Scientist: Which surface does this 89-residue minibinder cover on its target, a PD-(D/E)XK nuclease domain-containing protein?

Target: MFMAQAQGSRANFTGNQLQEFIDRCLVSKGYQRVAWRQFDPGRHLGQAIFAREFPLCKSIYGTDIRSDFVLFHPDKHPDCLVIEAKWQEKAGSVDEKFPYLVANIRERYPHSTIIVLDGGGYKPRAGAWLRKQVGGKLVKVMSMSEFQKWSNSEVL

Starting binder: GREALLRDILAVFARADRDVEALAASGQETYAGLRAVLDKVRREIPGVFKEHEARGFFPKSQELMQDVILPWFRRVRARMAEAKAREQQ

Folding the sequences together gives this model.
Amino acid sequence: MFMAQAQGSRANFTGNQLQEFIDRCLVSKGYQRVAWRQFDPGRHLGQAIFAREFPLCKSIYGTDIRSDFVLFHPDKHPDCLVIEAKWQEKAGSVDEKFPYLVANIRERYPHSTIIVLDGGGYKPRAGAWLRKQVGGKLVKVMSMSEFQKWSNSEVL
Amino acid sequence: GREALLRDILAVFARADRDVEALAASGQETYAGLRAVLDKVRREIPGVFKEHEARGFFPKSQELMQDVILPWFRRVRARMAEAKAREQQ
């Protein structure tokens, strides 16, 4: 898998692995992957769908946000669910952006949102702080393994 | 255009509401009965969009989803939850 993608930073390659993992989980639960321009729940009311890199909203600074995932499930997520995938192998750069992410989710995201955070390199206190921010549109913060366990229940 | 699309969507819900009321009147407002009505609406609404697209009108569904479609589903799901609770007593 990653050998064919072994150029550029390993962080980018590993971040792709987290997104591919989430993608495979959704497909295994019966979600149909659609292009983001085709993500339109009103046209898919009888089936579960998801899109990647979805043009979601404007940030608190008025810039464009694309979510890593948006999904619709007619029973389980009829109001949609957003998934943000954050991978950090080295401390410092990604965890500094957590307050900005939380502010955008709370103030601008149109849907309930979960964050999947892994990579092992983020500061433990930043991860703990992020988990304490659950509330409003931010409904869960999970590691990759926690997401896998959660996805195996009847929540997707 | 939009007025015709909204009218056609509201007509789907009006028929479905009559089906729900018939279930209630007959004492058959069960989880399964309500789910069948809900599943029928799930098939019919996309058909309305397809019909209008065939005539060259390609609206995004987002506003209709938020303002019209999801509120109907929330009301029916609430009734389904009540029926399930009664059936499990």
């Amino acid at each position: 898998m990653f050998m064919a993608q072994a150029q550029g930073s390993r962080a980018n390659f590993t971040g792709n692995q987290l997104q591919e993992f989430i993608d495979r989980c959704l497909v295994s639960k019966g979600y149909q992957r659609v292009a983001w321009r085709q993500f339109d729940p009103g046209r898919h009311l009888g089936q579960a769908i998801f899109a990647r890199e979805f043009p979601l909203c404007k940030s608190i600074y008025g810039t464009d946000i694309r979510s890593d995932f948006v999904l619709f499930h007619p029973d389980k997520h009829p109001d949609c669910l957003v998934i943000e995938a954050k991978w950090q192998e080295k401390a410092g750069s990604v965890d500094e952006k957590f307050p900005y992410l939380v502010a955008n989710i709370r103030e601008r995201y149109p849907h309930s949102t979960i964050i999947v955070l892994d990579g092992g390199g983020y500061k433990p206190r930043a991860g703990a702080w992020l988990r304490k921010q659950v509330g409003g549109k931010l409904v869960k913060v999970m590691s990759m393994s926690e997401f896998q366990k959660w996805s195996n229940s009847e929540v997707l | 255009g939009r007025e015709a699309l909204l009218r056609d969507i509201l007509a789907v819900f009006a028929r479905a509401d009559r089906d729900v009321e018939a279930l209630a009147a007959s004492g058959q407002e069960t989880y399964a009965g309500l789910r069948a009505v809900l599943d029928k609406v799930r098939r019919e609404i996309p058909g309305v969009f397809k019909e209008h697209e065939a005539r060259g009108f390609f609206p995004k569904s987002q506003e209709l989803m938020q303002d019209v479609i999801l509120p109907w589903f929330r009301r029916v799901r609430a009734r389904m939850a009540e029926a399930k609770a009664r059936e499990q007593q």

Colleague: Mainly two stretches, target Asp40 to Gly46 and Pro74 to Asp79, which meet the binder's second and third helices. All structures and binding changes here are computed, not measured.

Scientist: Would I regret ordering Ser61→Glu, in the binder's third helix?

Colleague: Probably; predicted binding gets far worse. Serine hydrogen-bonds to target Asp40 through both backbone and side chain, and to the backbone of target Gly42. The mutant has no reliable placement, but glutamate may be too long for those bonds.

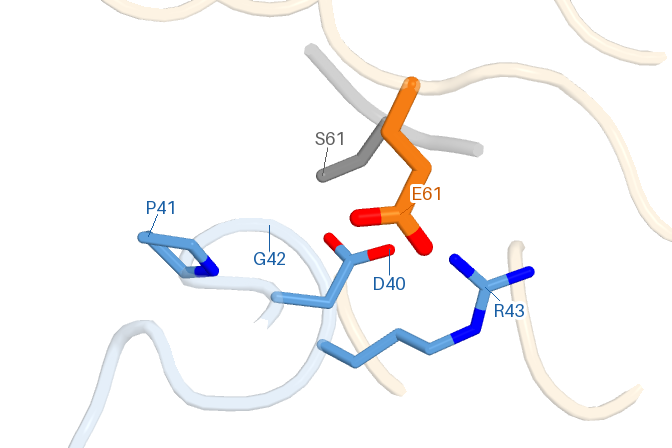
Ser61→Glu overlaid on the parent pose near target Asp40 and Gly42, with the old side chain gray, the new orange and target residues blue. Throughout, dashed lines are the polar contacts of just the one model drawn; the description keeps to bonds found in a majority of the models.

Scientist: I need something at least as good as the parent sequence. Does Ser61→Asp clear that bar?

Colleague: No, it is predicted to fall far short, and its pose is uncertain. Though shorter than glutamate, aspartate still lacks serine's hydroxyl and would put negative charge beside target Asp40.

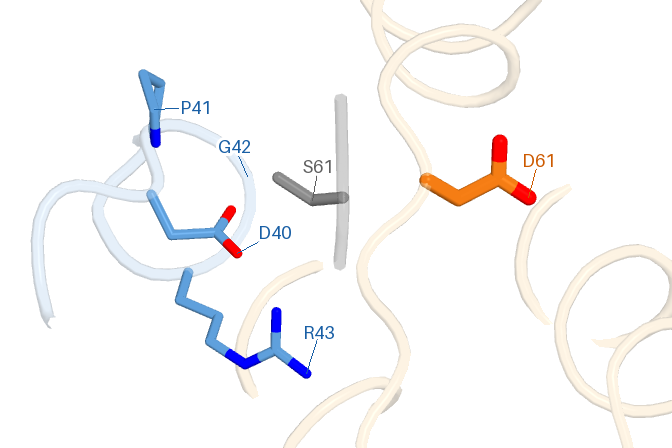
Ser61→Asp overlaid on the parent pose near target Asp40 and Gly42.

Scientist: Does Phe73→Tyr raise, lower or preserve binding?

Colleague: It preserves predicted binding, so the parent sequence stays. This third-helix ring trades contact with target Leu45 for Pro78, while binder Arg77 gains a hydrogen bond to target Asp75's backbone. The gains and loss may cancel.

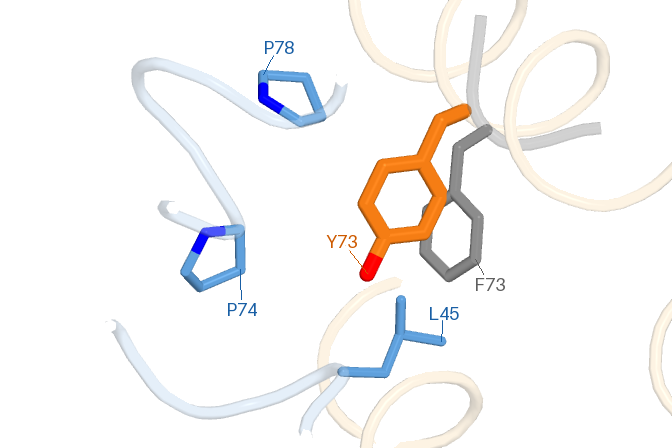
Phe73→Tyr with target Leu45, Pro74 and Pro78.

Scientist: Does Pro46→Leu enhance binding?

Colleague: No, it sharply reduces predicted binding. This second-helix proline rests against target Arg43 and Leu45, and the mutant finds no convincing pose. Leucine may alter the helix's local shape or fit that surface poorly.

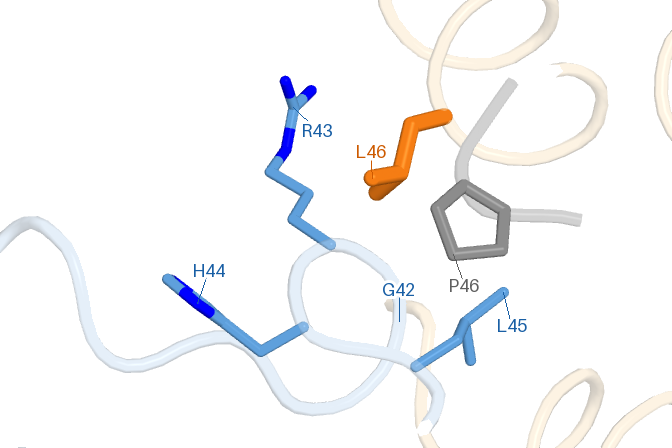
Pro46→Leu with target Arg43 and Leu45.

Scientist: Is Ser61→Tyr a replacement I'd regret?

Colleague: Probably; modelled binding is much worse, with no dependable pose. Tyrosine keeps a hydroxyl, but on a bulky ring that likely cannot put it where serine meets target Asp40 and Gly42.

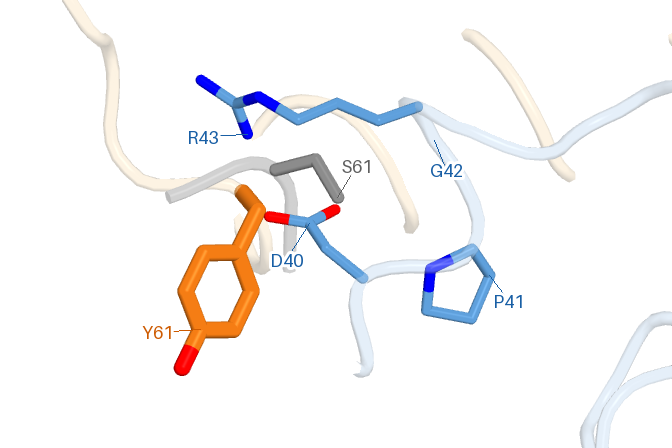
Ser61→Tyr overlaid on the parent pose near target Asp40 and Gly42.

Scientist: Does Lys60→Arg measure up to the parent sequence?

Colleague: Yes, it is predicted to match it, though it isn't carried forward. The loop lysine only grazes target Arg37, Asp40 and Arg43; arginine similarly brushes target Trp36, Phe39, Asp40 and Arg43. Binder Arg77 loses contact with target Pro78. Keeping a long, positive side chain may be enough here.

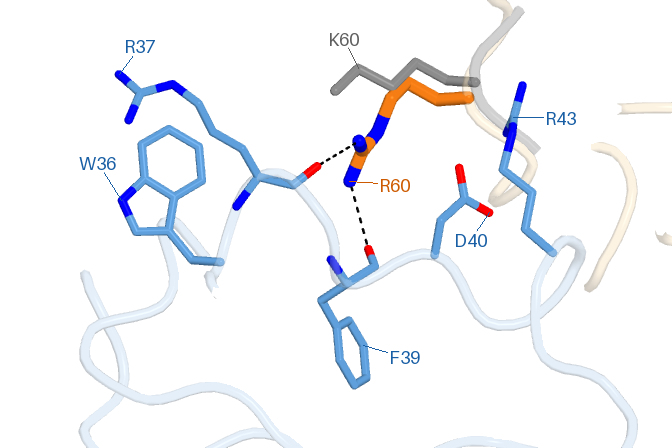
Lys60→Arg with target Trp36, Arg37, Phe39, Asp40 and Arg43.

Scientist: Tell me whether Lys60→Glu raises, lowers or preserves binding.

Colleague: It lowers predicted binding greatly, leaving the pose unresolved. Lysine's light contacts hardly explain so large a loss. Repulsion from target Asp40 is possible, although target arginines lie nearby too.

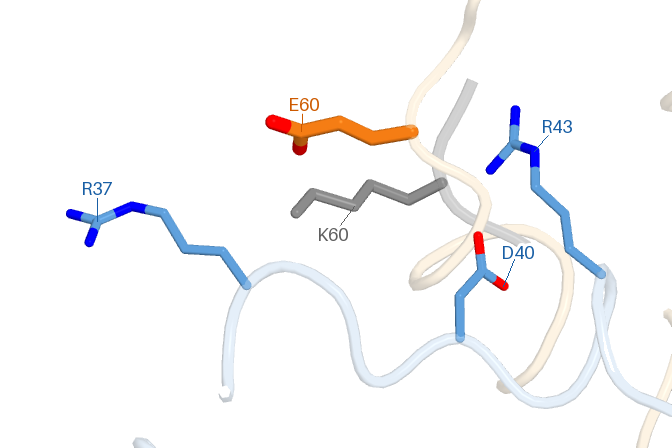
Lys60→Glu with target Arg37, Asp40 and Arg43.

Scientist: Does the Ser61→Asn mutant bind better?

Colleague: No, it is expected to bind far worse, and cannot be placed reliably. Asparagine is neutral and can donate hydrogen bonds, which suggests that serine's links to target Asp40 and Gly42 depend on size and geometry.

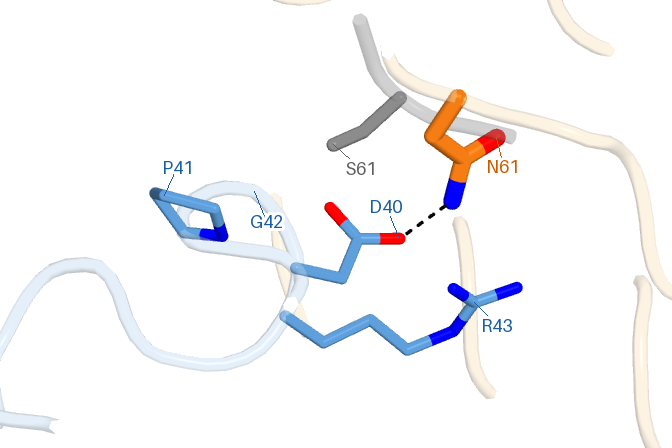
Ser61→Asn with target Asp40 and Gly42.

Scientist: Would I be sorry to order Ser61→Thr?

Colleague: Probably; predicted binding gets worse, though less severely than with the other replacements here. The pose is again uncertain. Threonine offers a similar hydroxyl, but its extra methyl may crowd target Asp40 and Gly42.

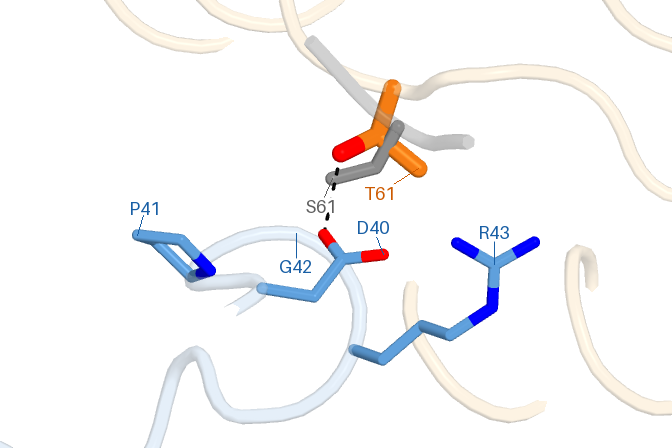
Ser61→Thr with target Asp40 and Gly42.

Scientist: Is Arg74→Ile at least as good as the parent sequence?

Colleague: Yes, the two are computed to be about level, and arginine stays. Its salt bridge from the third helix to target Asp79 disappears, and isoleucine makes no lasting contact. Binder Arg77 gains a salt bridge to target Asp75 while leaving Pro78. The original bridge may be dispensable, or the new one may compensate.

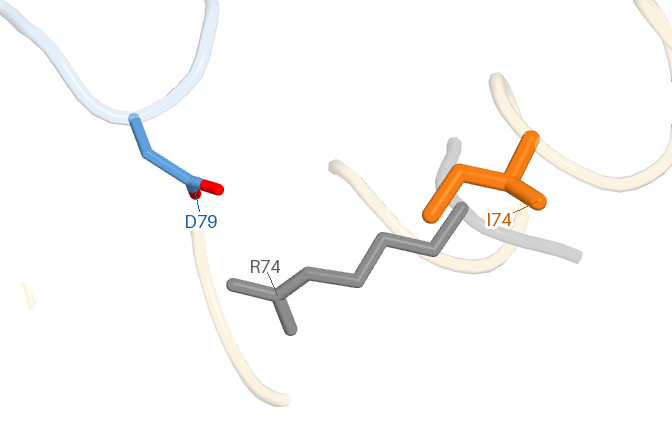
Arg74→Ile with target Asp79.

Scientist: Which way does Ile45→Leu move binding, if at all?

Colleague: Far down, in the prediction. This second-helix isoleucine lies against target Leu45, and the mutant has no trustworthy pose. Both side chains are hydrophobic and equal in size, so the branching probably matters.

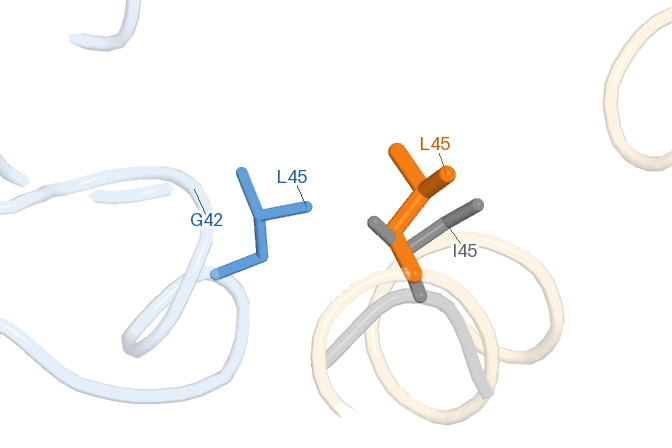
Ile45→Leu with target Gly42 and Leu45.

Scientist: Does Pro46→Gly strengthen binding?

Colleague: No, predicted binding drops steeply, with no clear pose. Glycine removes the ring that meets target Arg43 and Leu45, and adds flexibility. Since leucine also fares badly, proline's compact, rigid shape seems important.

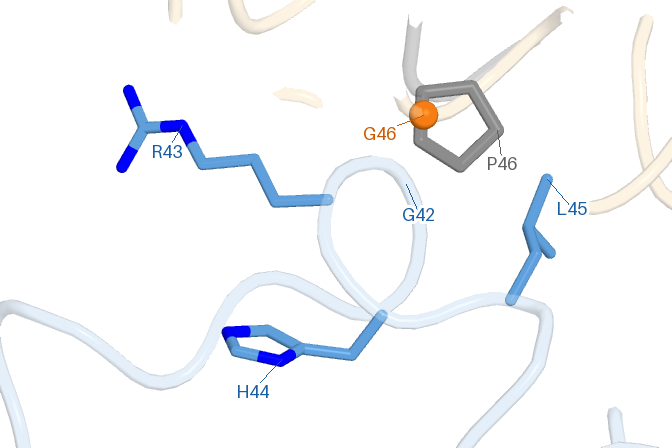
Pro46→Gly with target Arg43 and Leu45.

Scientist: Would I regret ordering Arg77→Gly?

Colleague: No, it improves predicted binding, and this mutant becomes the parent sequence. The third-helix arginine hydrogen-bonds to target Pro74's backbone and leans on target Pro78, whereas glycine keeps no consistent contact. Those losses don't explain the gain.

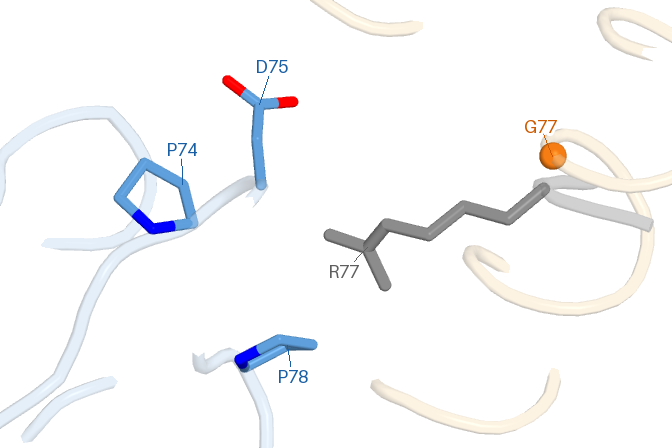
Arg77→Gly with target Pro74, Asp75 and Pro78.

Scientist: Does adding Phe73→Met clear the bar this parent sequence sets?

Colleague: Yes, it is predicted to surpass it, and is carried forward. Both side chains touch target Leu45. Flexible methionine may settle against it more comfortably than the rigid ring of phenylalanine or tyrosine.

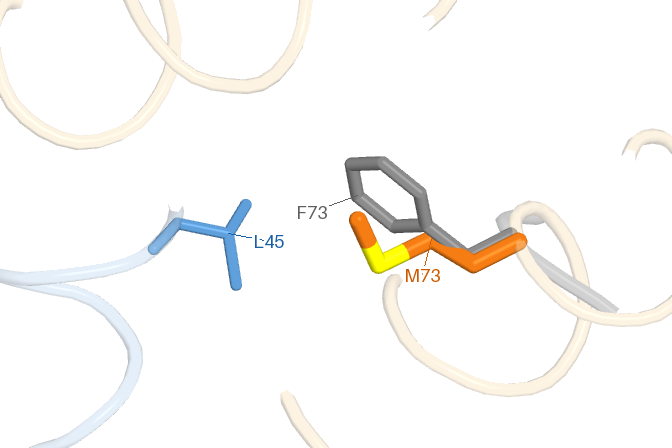
Phe73→Met with target Leu45.

Scientist: Does Arg42→Tyr raise, lower or preserve binding?

Colleague: It raises predicted binding and joins the parent sequence. On the second helix, tyrosine keeps arginine's contacts with target Leu45, Gly46 and Pro74, including the hydrogen bond to Pro74's backbone. The salt bridge to target Asp75 becomes a hydrogen bond. Binder Glu53 also gains packing against target Arg43, and binder Met73 against target Pro74. The ring may suit this largely nonpolar patch while its hydroxyl serves the polar edge.

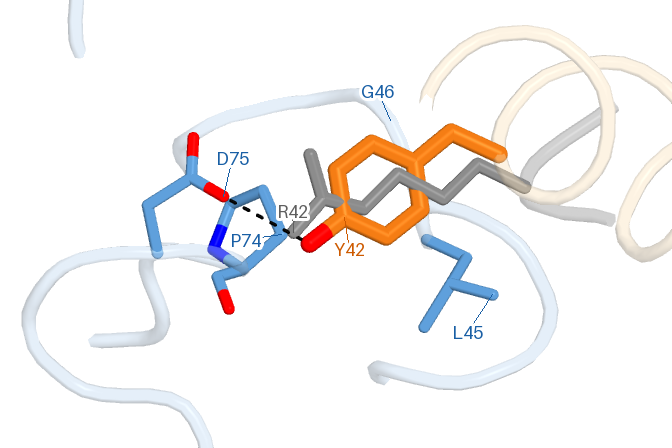
Arg42→Tyr with target Leu45, Gly46, Pro74 and Asp75.

Scientist: Which design is best overall?

Colleague: Arg42→Tyr/Phe73→Met/Arg77→Gly, which is predicted to bind far better than the start, with a confidently modelled interface.

Final binder: GREALLRDILAVFARADRDVEALAASGQETYAGLRAVLDKVYREIPGVFKEHEARGFFPKSQELMQDVILPWMRRVGARMAEAKAREQQ

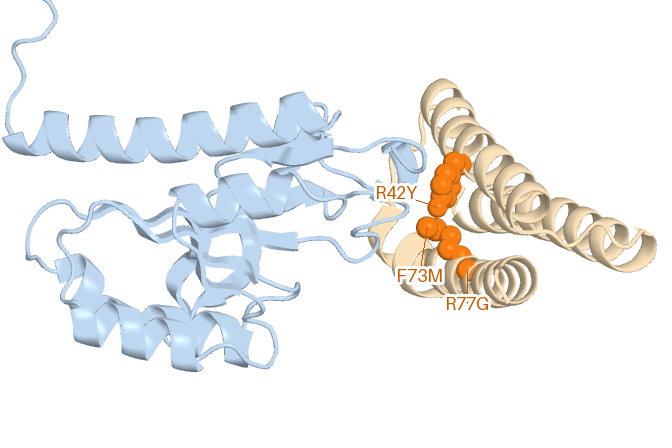
The final complex, target pale blue and binder pale orange, with orange spheres marking Arg42→Tyr/Phe73→Met/Arg77→Gly.

Scientist: So what does this target want from a binder?

Colleague: The predictions favor a closely fitted hydrophobic cluster around target Leu45, made of binder Tyr42, Ile45, Pro46, Met65, Ile69 and Met73. Beside it, binder Ser61 offers a small hydroxyl to target Asp40 and Gly42. Binder Phe49, Pro59 and Glu53 engage target Arg43, and binder Arg35 pairs with target Asp75, though no mutant tests those positions.

On the binder, the predictions prefer tyrosine at 42, flexible methionine at 73 and glycine over arginine at 77, while tolerating arginine at 60 and isoleucine at 74. They argue against enlarging Ser61, putting glutamate at 60, giving up Pro46's ring or shifting the branch of Ile45.